# Antibody Fv variants against ZapA

The target is cell division protein ZapA from Thiomicrorhabdus.

Target sequence: MLTLTLMDSTFEFDCEDHEREKLIEAATMLEDKLEQLPTMKDKNKVLMTALNICFDYLTLKEDTLAYTERLEGQIQQMMTQVASESEKDSA

Starting Fv, with heavy and light chains each numbered sequentially: VH: EVQLVQSGAEVKKPGSSVKVSCKASGGSFRTHTYSWVRQAPGQGLEWMGVILAVFEYTNYAQKFQGRVTITADESTSTAYMELSSLRSEDTAVYYCARLRGPLLSRLGIEYWGQGTLVTVSS VL: NFMLTQPHSVSESPGKTVTISCTRSSGSIGSRPVQWYQQRPGSAPTTVIYDGNKRPSGVPDRFSGSIDSSSNSASLTISGLKTEDEADYYCQSIDQRLNAIVFGGGTKLTVL

All structures and binding outcomes here are computed predictions, not measurements.

## The heavy loops around target M48 and F55

Design 1. With heavy L104->H applied, predicted binding is reduced relative to the starting Fv, which serves as the reference. Heavy L104, in CDR-H3, rests against target M48, whereas the histidine variant cannot be placed reliably on the target. A polar ring is probably a poor partner for the greasy methionine. The leucine stays.

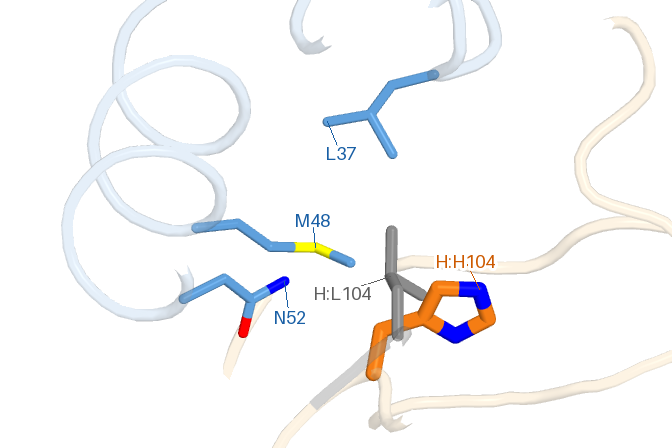
Heavy L104->H near target L37, M48 and N52, with the old side chain gray, the new one orange and target residues blue. Here and below, any dashes link polar atoms that lie close in one sampled model; the text goes by what most predictions agree on, which may be fewer bonds.

Design 2. In the presence of heavy F55->V and E56->Q, both in CDR-H2, modelled binding appears diminished. In the reference, heavy F55 lies against target N44, L47, M48 and L51 and makes a backbone hydrogen bond to N44, while heavy E56 forms a salt bridge with target K41. The variant has no dependable binding mode and is dropped. Valine covers less surface and glutamine lacks the charge, so either could be responsible.

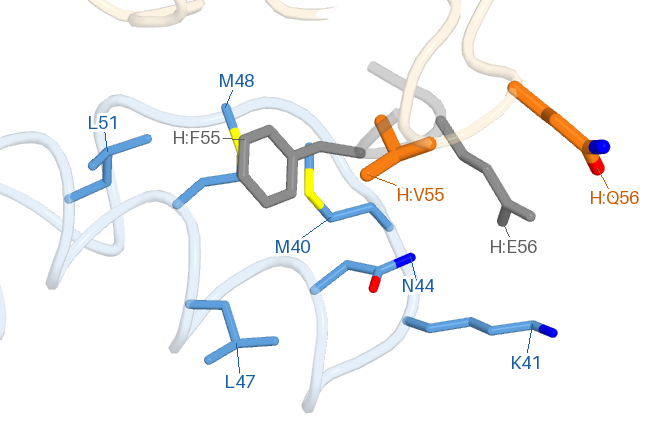
Heavy F55->V and E56->Q with target K41, N44, L47, M48 and L51.

Design 3. The predicted affinity conferred by heavy F55->N and S105->N trails that of the reference, so neither is kept. The replacements remove the aromatic ring and the CDR-H3 serine that hydrogen-bonds to target D56, and the resulting complex is too uncertain to read. Both designs lacking heavy F55 fare worse, suggesting that this helical surface prefers a large hydrophobe, though neither isolates the position.

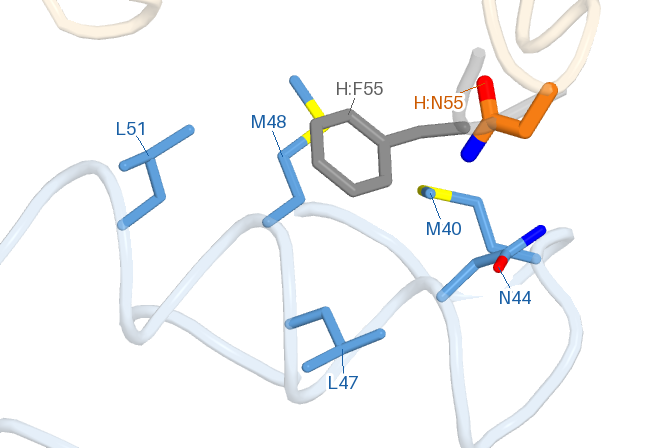
Heavy F55->N, laid onto the reference pose, beside target N44, L47, M48 and L51.

Design 4. With heavy L103->A and light I94->T applied, binding is predicted to be roughly maintained. Heavy L103 in CDR-H3 touches target N52 and F55, and the alanine meets target L51 instead. Light position 94, in CDR-L3, makes no lasting contact with either side chain. The reference is unchanged.

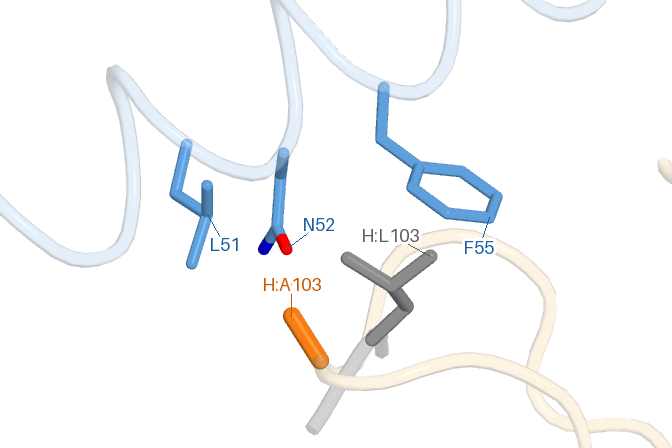
Heavy L103->A with target L51, N52 and F55.

Design 5. In the presence of heavy L103->A alone, computed binding appears essentially unaffected. This time the alanine keeps the contact with target F55 and gives up N52. Leucine's extra carbons seem to add little here, but removing them brings no gain, and the reference stands.

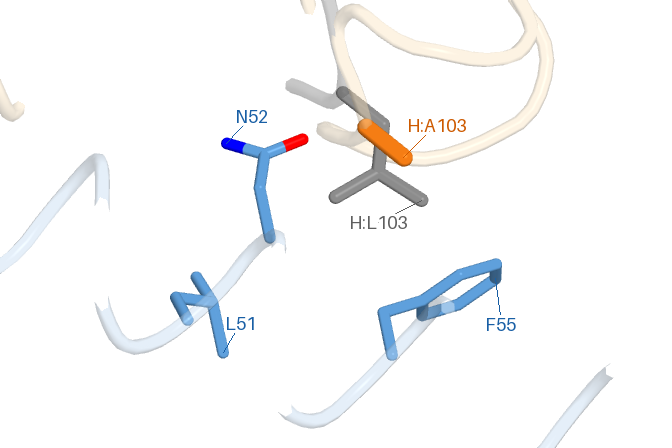
The single replacement heavy L103->A beside target L51, N52 and F55.

## The rim of the interface

Design 6. The predicted affinity conferred by heavy T58->I exceeds that of the reference. This CDR-H2 threonine has no stable contact with the target, and isoleucine only grazes target loop residue P38. So light a touch hardly explains the gain, although a more hydrophobic side chain may suit the proline or help settle the loop. This design becomes the reference.

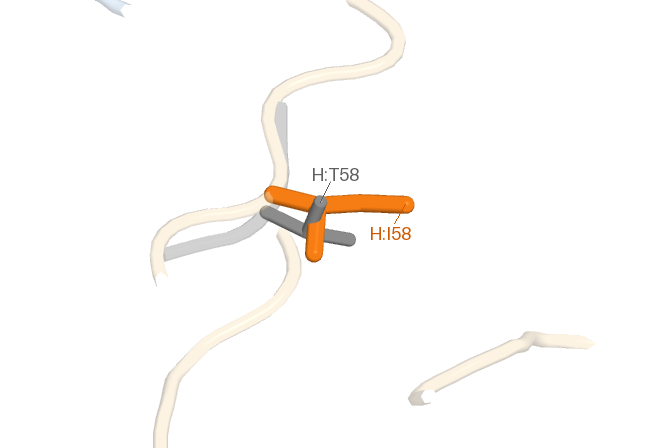
Heavy T58->I, with no target residue close enough to draw.

Design 7. With heavy T33->M and R100->L applied, predicted binding is enhanced. In CDR-H1, methionine just reaches target M48, where threonine made no steady contact. Heavy position 100, in CDR-H3, engages the target neither before nor after. The two hydrophobic residues may improve packing among the binding loops, but their contributions cannot be separated. Both join heavy I58 in the new reference.

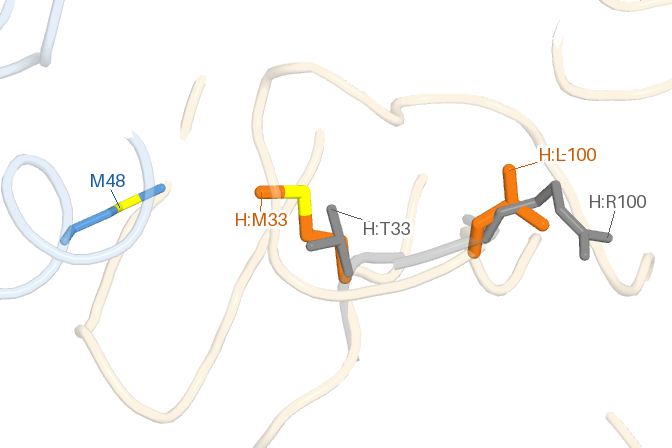
Heavy T33->M and R100->L with target M48.

Design 8. In the presence of light R97->Q, modelled binding appears about the same. Arginine and glutamine at this CDR-L3 position both merely brush target Q36, so the positive charge seems dispensable. The replacement is not carried forward.

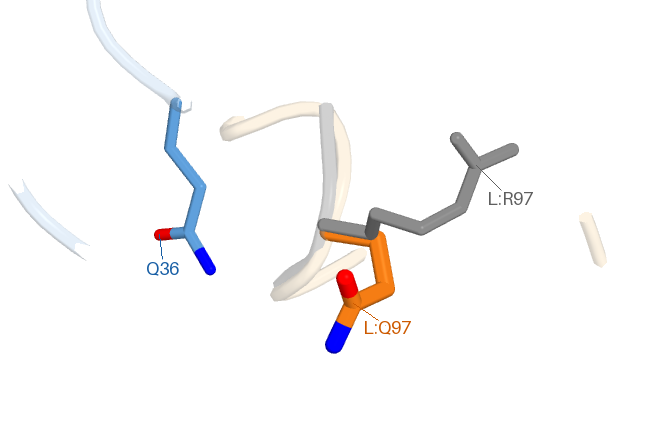
Light R97->Q beside target Q36.

## The CDR-H3 tip and surrounding loops

Design 9. The computed affinity conferred by heavy L103->S roughly equals that of the reference, where the leucine now contacts only target F55. Serine retains that contact and adds hydrogen bonds to target N52 and D56. These may do no more than repay the cost of stripping water from the polar groups. Leucine remains in place.

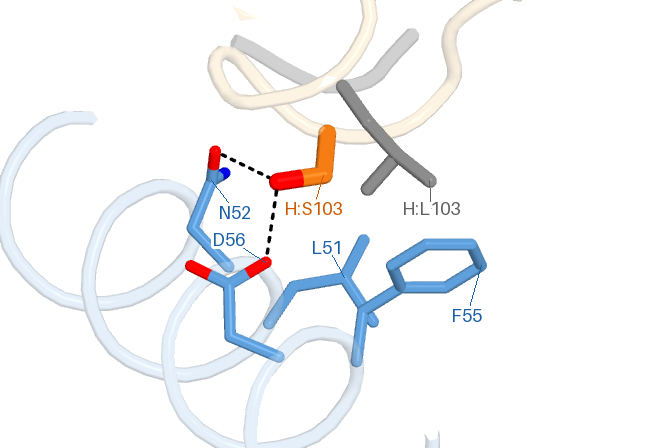
Heavy L103->S with target L51, N52, F55 and D56.

Design 10. With heavy L103->M applied, binding is expected to be enhanced. Where leucine meets target F55 alone, methionine lies across target L51, N52 and F55. Its longer, unbranched side chain probably follows the helix surface in a way that leucine, alanine and serine cannot. Heavy M103 enters the reference.

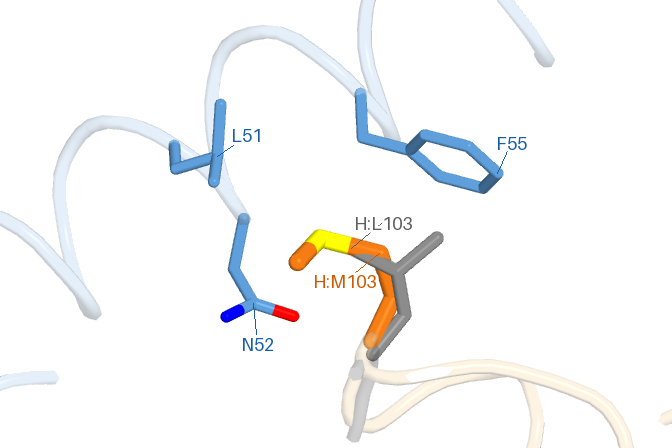
Heavy L103->M with target L51, N52 and F55.

Design 11. In the presence of light R97->S, predicted binding appears largely unaffected. The short serine skims target Q36 just as arginine does, suggesting that length matters as little as charge here. The reference keeps its arginine.

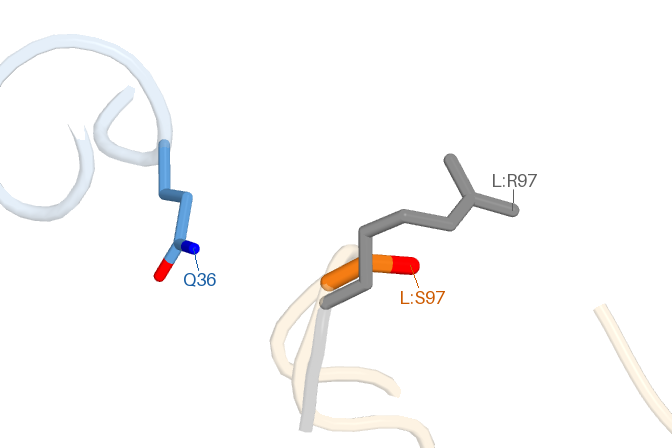
Light R97->S beside target Q36.

Design 12. The modelled affinity conferred by heavy L104->G trails that of the reference by a wide margin. The leucine presses against target M48 and N52 and makes a backbone hydrogen bond to N52. Glycine holds none of these contacts, and neighbouring heavy M103 also loses target N52 and F55. Removing the side chain while freeing the backbone likely unsettles the whole loop tip. The design is set aside.

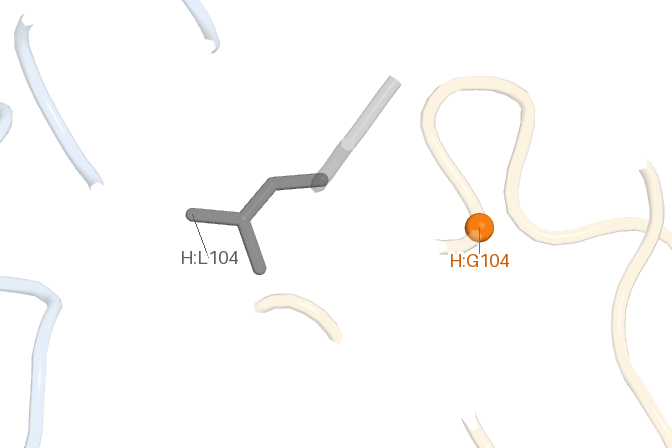
Heavy L104->G, with the old binder laid onto the new pose and no target residue near enough to draw.

Design 13. With heavy R30->K applied, computed binding is more or less maintained. Neither residue at this CDR-H1 position holds a contact with the target, and the exchange conserves the charge. The reference does not change.

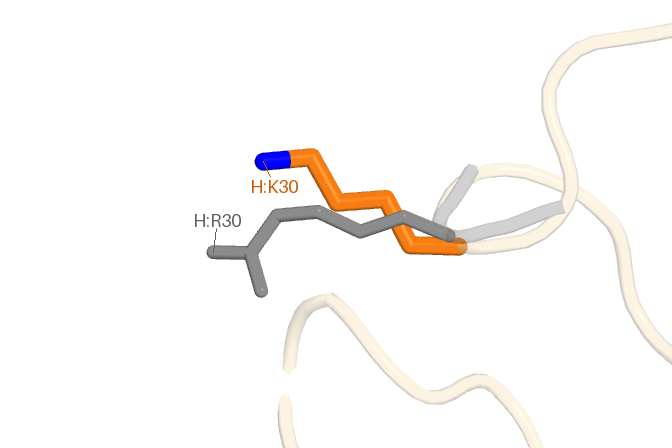
Heavy R30->K, with no target residue within drawing range.

Design 14. In the presence of heavy M103->A and light P33->N, predicted binding appears little changed. Alanine keeps target F55 but loses target L51 and N52. Light position 33, in CDR-L1, has no steady contact in either form, yet adjacent light R32 now leans on target T59 and forms a salt bridge with target D63. These new contacts may offset the loss of methionine, though neither replacement is tested alone on this reference. Neither is kept.

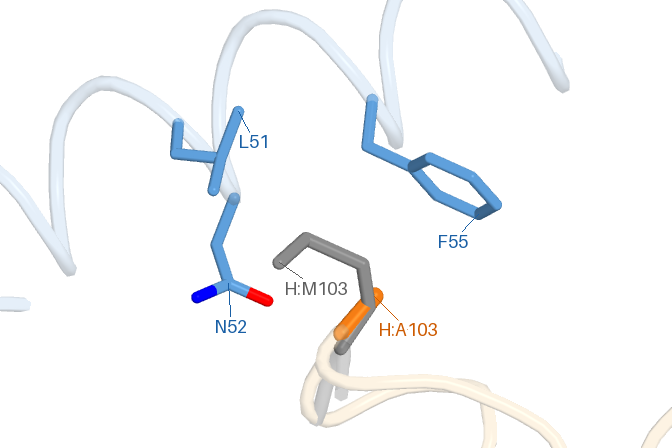
Heavy M103->A with target L51, N52 and F55.

## The target surface from Q36 to M48

Design 15. The predicted affinity conferred by heavy Y57->V and L104->I falls far below that of the reference. Heavy Y57, in CDR-H2, spans target L37, P38, M40 and M48, while heavy L104 engages target M48 and N52. The variant yields no trustworthy placement and is discarded. Valine probably cannot cover the ring's footprint, and isoleucine, branching nearer the backbone, may fit differently from leucine. The loss cannot be assigned to either alone.

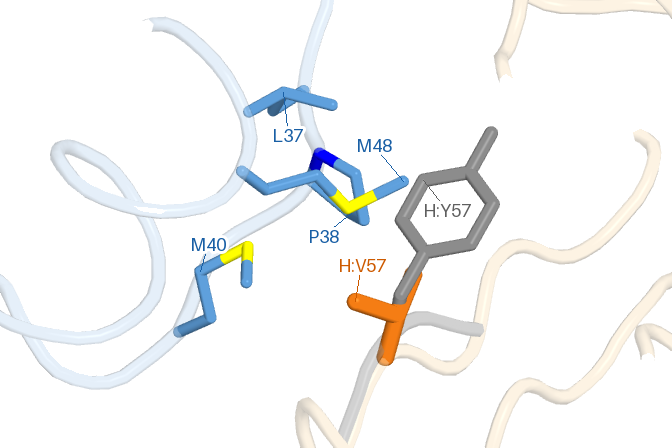
Heavy Y57->V with target L37, P38, M40 and M48.

Design 16. With heavy Y57->F and light R97->S applied, binding is predicted to hold about level. Phenylalanine covers the same target residues as tyrosine, and the serine again only brushes target Q36. Since light R97->S is neutral by itself, the tyrosine hydroxyl seems to contribute little. The reference stands.

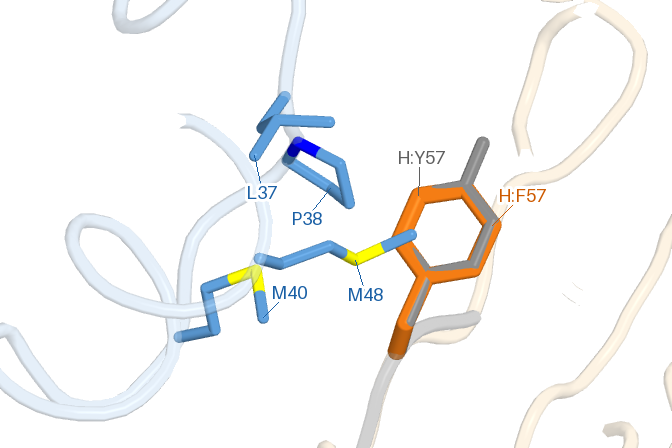
Heavy Y57->F with target L37, P38, M40 and M48.

Design 17. The computed affinity conferred by light R97->T about equals that of the reference. Threonine makes the same glancing contact with target Q36 as arginine, glutamine and serine, consistent with a position at the edge of the site. It is not adopted.

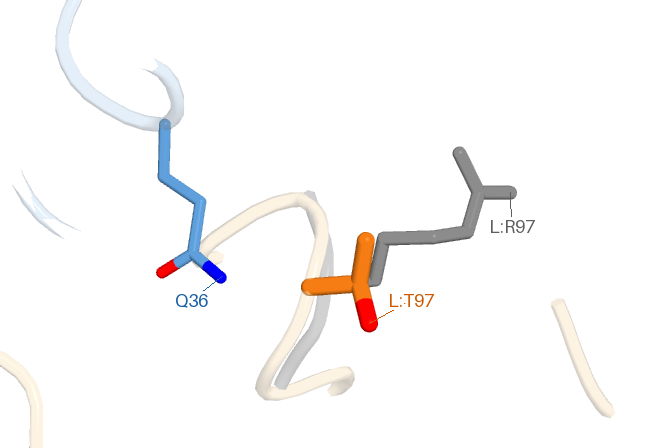
Light R97->T beside target Q36.

## The whole interface

The best design overall is design 10, which carries heavy T33->M, T58->I, R100->L and L103->M. Its predicted binding is far better than that of the starting Fv, and its interface is modelled with moderate confidence.

Final sequence: VH: EVQLVQSGAEVKKPGSSVKVSCKASGGSFRTHMYSWVRQAPGQGLEWMGVILAVFEYINYAQKFQGRVTITADESTSTAYMELSSLRSEDTAVYYCARLLGPMLSRLGIEYWGQGTLVTVSS VL: NFMLTQPHSVSESPGKTVTISCTRSSGSIGSRPVQWYQQRPGSAPTTVIYDGNKRPSGVPDRFSGSIDSSSNSASLTISGLKTEDEADYYCQSIDQRLNAIVFGGGTKLTVL

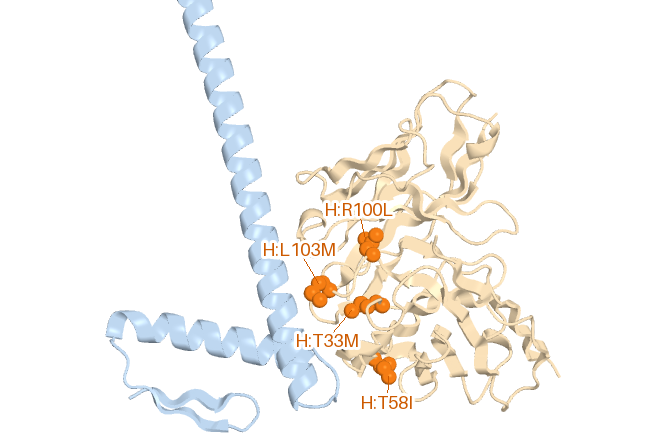
The final complex, with the target pale blue, the binder pale orange and side chains that differ from the start as orange spheres.

The predictions favor a mostly hydrophobic heavy-chain surface laid over the target helix from N44 to F55 and the loop before it. In CDR-H2, they favor phenylalanine at heavy 55 against target N44, L47, M48 and L51, and tyrosine or phenylalanine at heavy 57 against target L37, P38, M40 and M48. Between them, heavy E56 pairs with target K41. The evidence against changing these three positions comes only from paired replacements.

In CDR-H3, the predictions favor leucine at heavy 104 on target M48 and N52, and methionine at heavy 103 along target L51, N52 and F55, with heavy R106 also resting on target F55. Alanine and serine at heavy 103 only match leucine. At the rim, heavy I58 and the pair M33 and L100 are preferred, although their contacts do not show why. Light 97 accepts every polar residue tried, and heavy 30 takes lysine as readily as arginine.

The changes to avoid, on these predictions, are glycine or histidine at heavy 104 and, less certainly, small side chains in place of the rings at heavy 55 and 57.